Designing an antibody against a Vagococcus transaldolase family protein

The target is a transaldolase family protein from Vagococcus, possibly a single domain of it: MASIKQSHPETSLLATAIYSAEQMYLAALAGCQYIAPYVNRMQVAGIDPYEEIHLARTFIDQKDLTAQIMGASFKNTRQIKKSYQAGAHVTTVAPDVLKQMSTQTIVEQAIAQFEKDSRSLS

The starting antibody Fv, with heavy (H:) and light (L:) chains each numbered sequentially, is: VH: EVQLVESGGGLVQPGGSLRLSCAASGFTISDYEMHWVRQAPGKGLEWVAYIDPGFGSTYYADSVKGRFTISADTSKNTAYLQMNSLRAEDTAVYYCARYNDYDDKDAFDYWGQGTLVTVSS VL: DIQMTQSPSSLSASVGDRVTITCRASQSINSYLAWYQQKPGKAPKLLIYSASSLQSGVPSRFSGSRSGTDFTLTISSLQPEDFATYYCQQAFSDPFTFGQGTKVEIK

Predicted complex (target, then binder):
Amino acid sequence: MASIKQSHPETSLLATAIYSAEQMYLAALAGCQYIAPYVNRMQVAGIDPYEEIHLARTFIDQKDLTAQIMGASFKNTRQIKKSYQAGAHVTTVAPDVLKQMSTQTIVEQAIAQFEKDSRSLS
Amino acid sequence: EVQLVESGGGLVQPGGSLRLSCAASGFTISDYEMHWVRQAPGKGLEWVAYIDPGFGSTYYADSVKGRFTISADTSKNTAYLQMNSLRAEDTAVYYCARYNDYDDKDAFDYWGQGTLVTVSS
Amino acid sequence: DIQMTQSPSSLSASVGDRVTITCRASQSINSYLAWYQQKPGKAPKLLIYSASSLQSGVPSRFSGSRSGTDFTLTISSLQPEDFATYYCQQAFSDPFTFGQGTKVEIK
């Protein structure tokens, strides 16, 4: 269900809960500055969010509209990467996805400690 | 040319640990997702885990969560799979594979030769 | 998780035959589908990506197609080197999943 919200009451409009390129076309034509496709929710629904983002970006660019596609509803970092590749301008990132981005350091620290403990026993 | 070489497999008792390595050449691992896929003897392919070294993110199959840890050392262009609390059902050939999502390919375009892990009393 | 159901599980065919293997996804995956060939004792090899695109160096007798959630790998004229097990794999969402495989045996 698409909706329009004012993200900065004085200056900009945000269209949220976007599930299709057509909804993004309409939001861009209505003058929304930010359009938020819900990437993971689209995938759960069997909709290819990257195809929809690409179509909307092409429309925005061809019509010289000022709307920016702001990817939202991410479950993992691949969705963020592929959204940018498809033509999203910016993204929002939930706290749990930020934690995924940092787990590499924790894993490296754990392995290093295990190796140190193994050497000290020998 | 692109190559992936796994090492570190062997025979281990249940409850034991092994660390697998996947040495990559011909490309930079931080530009791709590196995956582990395993195949039990006479069985099909089962996805295990991946790391995106560029973002530092990881994801695990439910069957290995809490027991396996994937990591990467970009200075050595190598991915690792630390396997702890090993069980008989973990017995498999372990492949590393490069996931290519450039130009809408979205496929494992290069695979290593595999390394055999046997978990047996 | 997205289930990938391959059929048949095995088949026997003669050199020169047209062979068709199917794979069905449990939900829409658009064209995020790859096909792999695996010969005994070897790693899998990418044949088809994006449902219908032929990987570089793969013979043109291999082709892929999609109809909704049904995907087909076709070998137009089976050759002796094509005996192998074939796997489909979805790349639409985590976790990536494989079909159970189709073993092709040459008579």

All structures and binding outcomes here are computed estimates, and none has been measured.

Round 1. Would L:D94L with L:F96W be considered an affinity-maturing change?

Result: No, predicted affinity erodes, and the starting antibody remains the working design. In that design's CDR-L3, L:Asp94 hydrogen-bonds to the target's Asn76 and forms a salt bridge with its Arg78, while L:Phe96 rests against the same arginine. (Unprefixed residues are always the target's.) The variant cannot be placed reliably. Leucine can make neither polar bond and tryptophan needs more room, so either swap could be responsible.

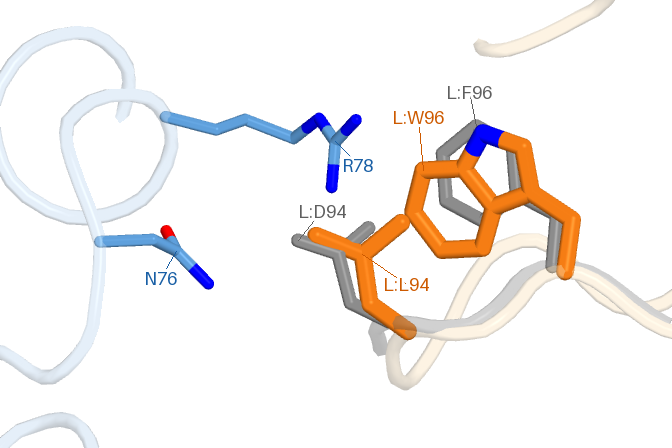
L:D94L and L:F96W are overlaid on the earlier pose near Asn76 and Arg78, with old side chains gray, new ones orange and target residues blue. These views use one predicted model apiece and draw its polar contacts as dashes; the text counts only contacts that most of the models share.

Round 2. Give me a call on L:D94R: keep, cut, or indifferent?

Result: Cut; predicted binding worsens. No dependable pose emerges, but this swap stands alone. It puts a positive charge where aspartate paired with Arg78, which suggests that the acid matters.

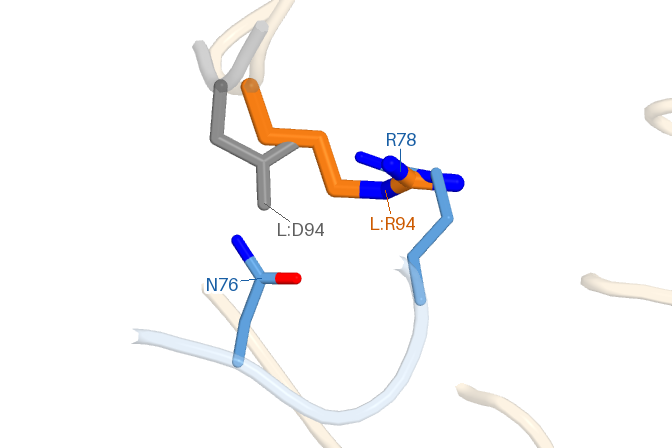
L:D94R is overlaid on the earlier pose beside Asn76 and Arg78.

Round 3. Would H:E33W, H:F55N and L:F92H together be a step backward?

Result: Yes, modelled binding worsens, and the swaps are dropped. H:Glu33 in CDR-H1 forms salt bridges with Arg78 and Lys81. H:Phe55 in CDR-H2 lies against Thr77, Lys81 and Met101. L:Phe92 covers Gln43, Gly46 and Asp48, and its backbone hydrogen-bonds to Gln43. The variant gives up an acid and two hydrophobic rings at once, and its placement is too uncertain to apportion blame.

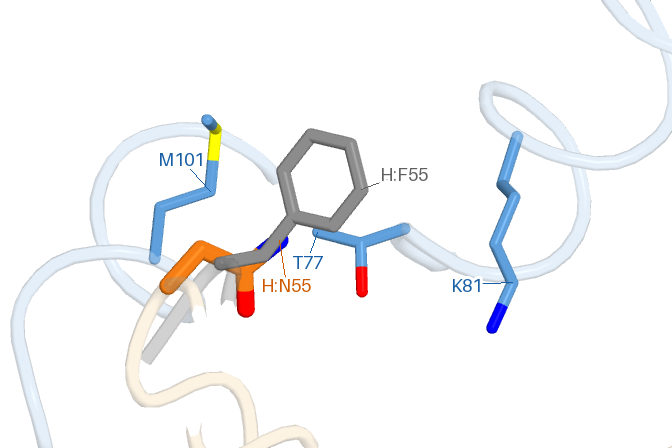
H:F55N is overlaid on the earlier pose with Thr77, Lys81 and Met101.

Round 4. Tell me whether the H:S57R variant gains or loses affinity.

Result: It is predicted to lose affinity and is set aside. H:Ser57 in CDR-H2 hydrogen-bonds to Thr77 and sits against it and Gln100. The arginine variant has no trustworthy pose. A long, positive side chain may be a poor match so close to the target's own basic residues.

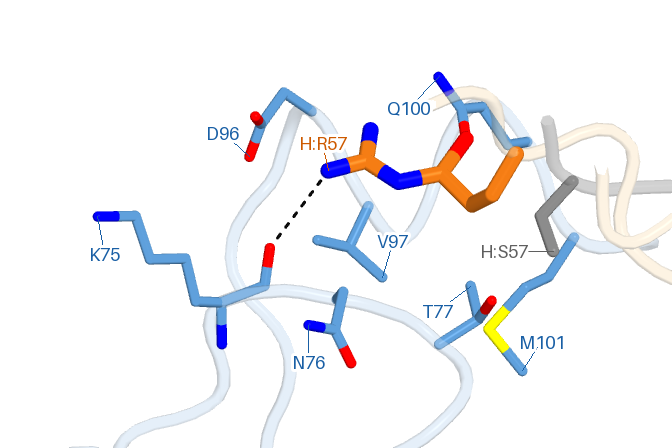
H:S57R is shown with nearby target residues including Asn76, Thr77 and Gln100.

Round 5. Would combining H:Y50P, H:T58V and L:D94H mature affinity?

Result: No, computed affinity erodes, so the starting antibody stays. In CDR-H2, H:Tyr50 leans on Arg78, while H:Thr58 only grazes Gln100 and Thr103. The variant's position is unresolved. Losing the tyrosine ring and the L:Asp94 salt bridge plausibly leaves Arg78 poorly held, and proline could also distort the backbone.

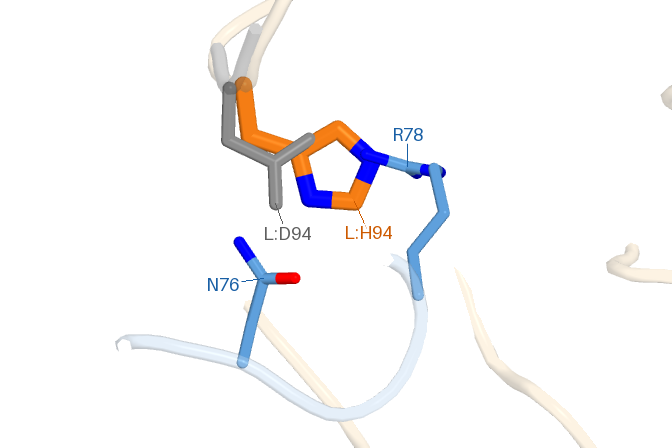
L:D94H is overlaid on the earlier pose next to Asn76 and Arg78.

Round 6. What is the call on H:S57Q, H:D101F and H:D103S: keep, cut, or indifferent?

Result: Keep; predicted binding improves greatly, and this becomes the working design. H:Gln57 retains the hydrogen bond to Thr77, adds one to its backbone and reaches Asn76. In CDR-H3, position 101 trades a salt bridge with Lys81 for a ring lying against Lys81, Lys82 and Gln85. Position 103 has no lasting contact before or after.

The antibody also shifts. H:Asp52, which pairs with Lys81, gains a hydrogen bond to Thr77, while H:Glu33 loses its bridge to Lys81 and L:Asn30 loses its packing on Asp48 and its bond to Glu51. Lysine's hydrocarbon stem can suit an aromatic ring, but no single swap can be credited.

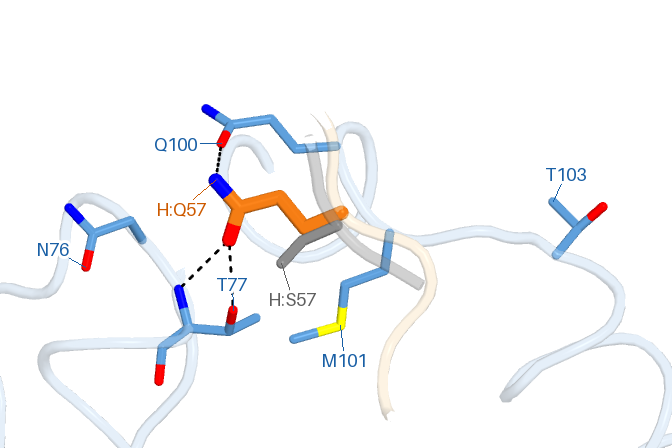
H:S57Q is shown with target residues including Asn76, Thr77 and Gln100.

Round 7. Would H:G56Q set this binder back?

Result: No, it is a predicted step forward and joins the working design. H:Gly56 in CDR-H2 only brushes Gln100, Met101, Ser102 and Thr105. Glutamine makes no persistent contact, and H:Phe101 stops packing against Gln85. The contacts do not explain the gain.

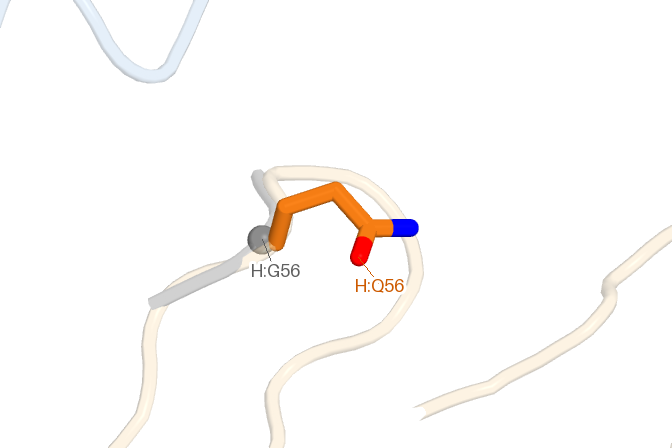
H:G56Q is shown with the old binder overlaid on the new pose and no target residue close enough to draw.

Round 8. Does the variant with H:Q57T and H:Y102S gain or lose affinity?

Result: Neither; predicted affinity is about the same, and the working design stands. H:Thr57 still hydrogen-bonds to Thr77, but gives up the backbone bond and Asn76 while picking up Met101. In CDR-H3, H:Tyr102 rested on Asp117, whereas serine just skims Gln85. Elsewhere, H:Tyr59 takes up contacts with Asn76 and the Thr77 backbone, and H:Tyr50 hydrogen-bonds to Arg78. Gains and losses may cancel.

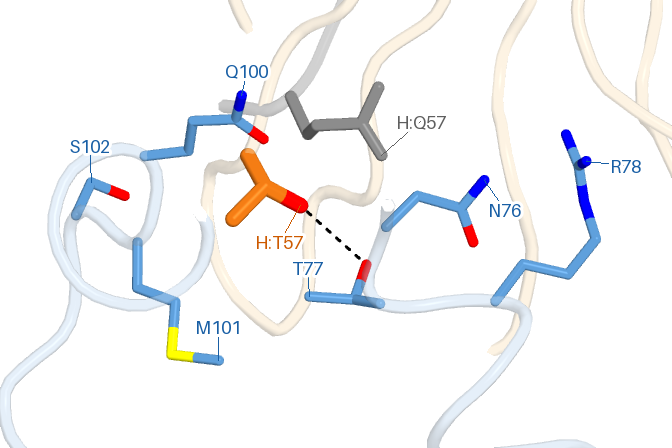
H:Q57T is shown with target residues including Asn76, Thr77, Gln100 and Met101.

Round 9. Would H:D106Y count as affinity maturation?

Result: No, predicted affinity erodes sharply, and the swap is discarded. H:Asp106 in CDR-H3 forms a salt bridge with Lys82, and with tyrosine there the model finds no convincing pose. This position seems to need a compact acid, though lost charge and added bulk cannot be separated.

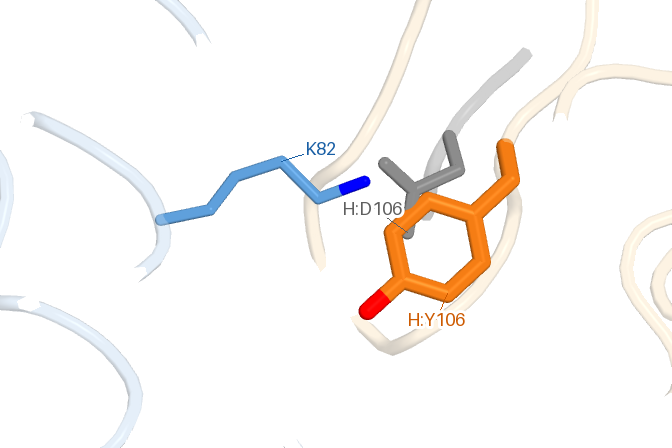
H:D106Y is shown with Lys82.

Round 10. Give me a call on H:E33Y: keep, cut, or indifferent?

Result: Cut; modelled binding worsens. Glutamate lies against Arg78 and pairs with its charge. Tyrosine instead hydrogen-bonds to Thr77 and the Arg78 backbone and presses against Arg78 and Lys81. Meanwhile H:Asp104 gains a salt bridge to Lys82, the L:Ala91 backbone bonds to Arg78, and H:Phe101 lifts off Lys82. The new contacts apparently fail to repay the lost charge, a reading that also fits the variant containing H:E33W.

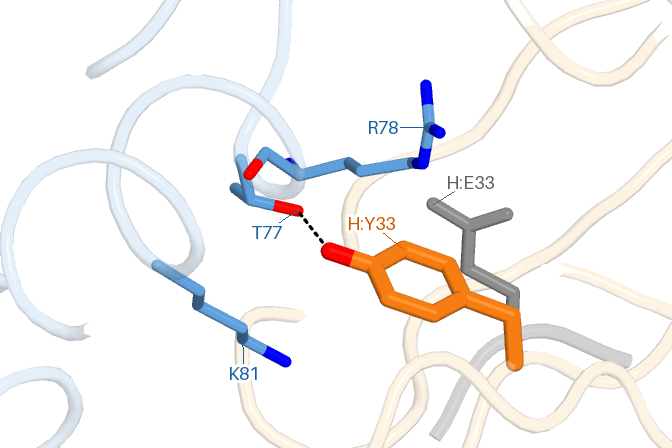
H:E33Y is shown with Thr77, Arg78 and Lys81.

Round 11. Would H:Q57S with L:S93R be a step backward?

Result: No, the prediction is a step forward, and both swaps enter the working design. Restoring serine exchanges glutamine's hydrogen bonds and wider reach for simple contact with Thr77. In CDR-L3, L:Ser93 had no stable partner, whereas arginine lies along Gln43. L:Asn30 also gains a hydrogen bond to the Gly46 backbone. The added light-chain contacts may account for the gain, although neither swap is tested alone. Glutamine at heavy position 57 appears dispensable.

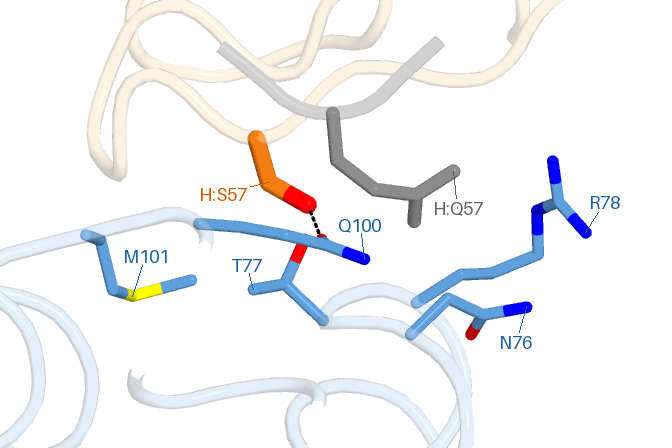
H:Q57S is shown with target residues including Asn76, Thr77 and Gln100.

Round 12. Tell me whether H:Y50G, H:Y102H and H:S103T together gain or lose affinity.

Result: They lose affinity in the model and are not carried forward. Glycine removes the H:Tyr50 contact with Arg78, while positions 102 and 103 only graze Gln85 before and after. The antibody moves, bringing H:Tyr59 against Asn76 and Arg78 but breaking the bond from L:Asn30 to Gly46. The missing ring is the likeliest cause, consistent with the variant containing H:Y50P, but both include other swaps.

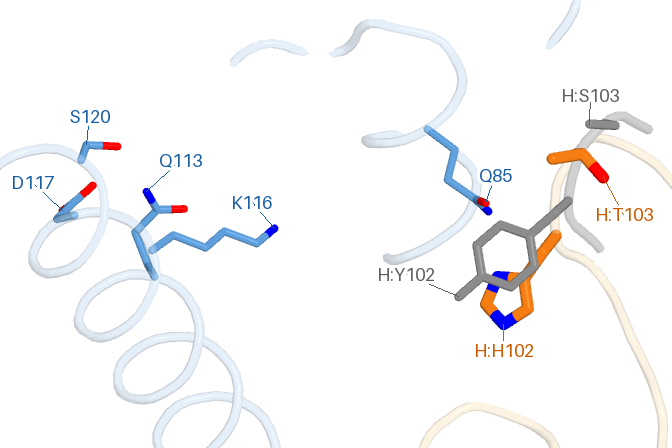
H:Y102H and H:S103T are shown with target residues including Gln85 and Asp117.

Round 13. Would L:S28K be considered affinity-maturing?

Result: No, predicted affinity stays essentially flat, so serine remains. By now L:Ser28 in CDR-L1 makes only glancing contact with Gly46. Lysine settles against that glycine but forms no salt bridge or hydrogen bond, which may be why it adds so little.

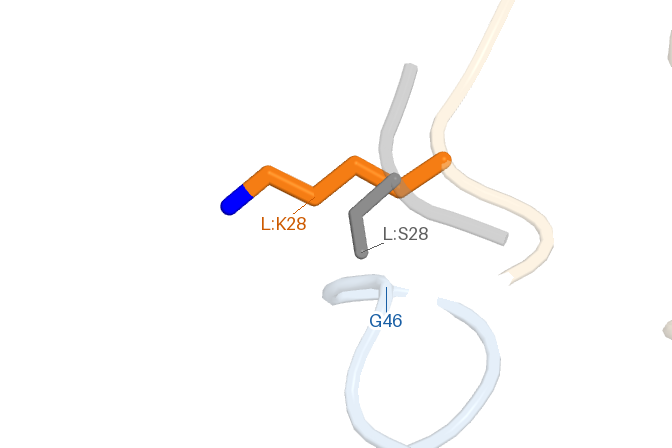
L:S28K is shown with Gly46.

Round 14. What is the call on L:F92H alone: keep, cut, or indifferent?

Result: Cut; predicted binding becomes much worse. L:Phe92 covers Gln43, Gly46 and Ile47, with its backbone hydrogen-bonded to Gln43. Histidine loses that bond and makes only faint contact with those residues and Asp48, and the pose shifts. A smaller, more polar ring seems unable to hold this patch, which may also have contributed in round 3.

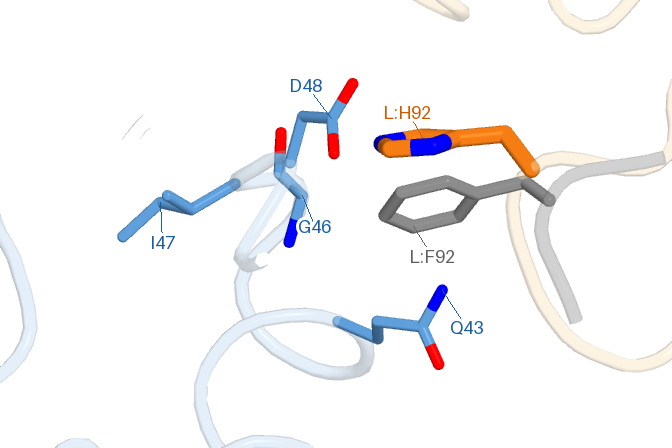
L:F92H is shown with Gln43, Gly46, Ile47 and Asp48.

The best design overall comes from round 11 and differs from the start by H:G56Q, H:D101F, H:D103S and L:S93R. It is predicted to bind far better, with moderate confidence in its interface. Its sequence is: VH: EVQLVESGGGLVQPGGSLRLSCAASGFTISDYEMHWVRQAPGKGLEWVAYIDPGFQSTYYADSVKGRFTISADTSKNTAYLQMNSLRAEDTAVYYCARYNFYSDKDAFDYWGQGTLVTVSS VL: DIQMTQSPSSLSASVGDRVTITCRASQSINSYLAWYQQKPGKAPKLLIYSASSLQSGVPSRFSGSRSGTDFTLTISSLQPEDFATYYCQQAFRDPFTFGQGTKVEIK

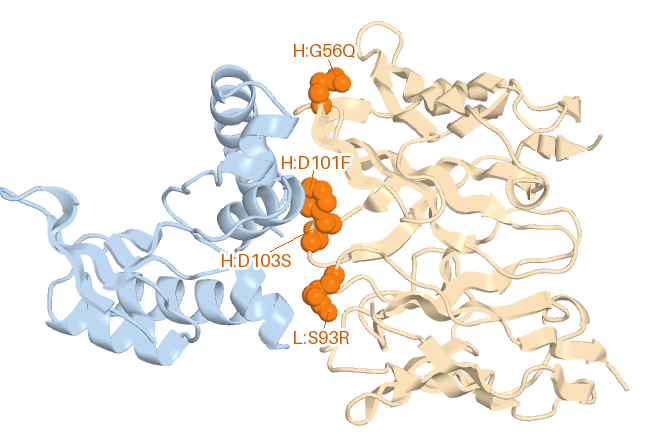
The whole final complex shows the target in pale blue, the binder in pale orange and the side chains that differ from the start as orange spheres.

What does this target want from a binder?

The predictions favor acids and aromatic rings around the basic helix bearing Arg78, Lys81 and Lys82. H:Glu33 and L:Asp94 pair with Arg78, H:Asp106 with Lys82, and H:Asp52 with Lys81, though that last acid is never varied. H:Tyr50 and L:Phe96 flank Arg78, H:Phe55 covers Thr77 and Lys81, and H:Phe101 lies across all three basic side chains. The evidence for these rings comes only from combined swaps.

At the patch from Gln43 to Asp48, the predictions favor phenylalanine at L:92, supported by L:Arg93 against Gln43 and by hydrogen bonds from L:Asn30 and L:Tyr32. Beside Thr77, a neutral polar side chain suits H:57. Glutamine is favored at H:56 for reasons the contacts do not reveal.

The predictions argue against arginine at H:57 or L:94, against trading the acids at H:33 or H:106 for tyrosine, and against histidine at L:92.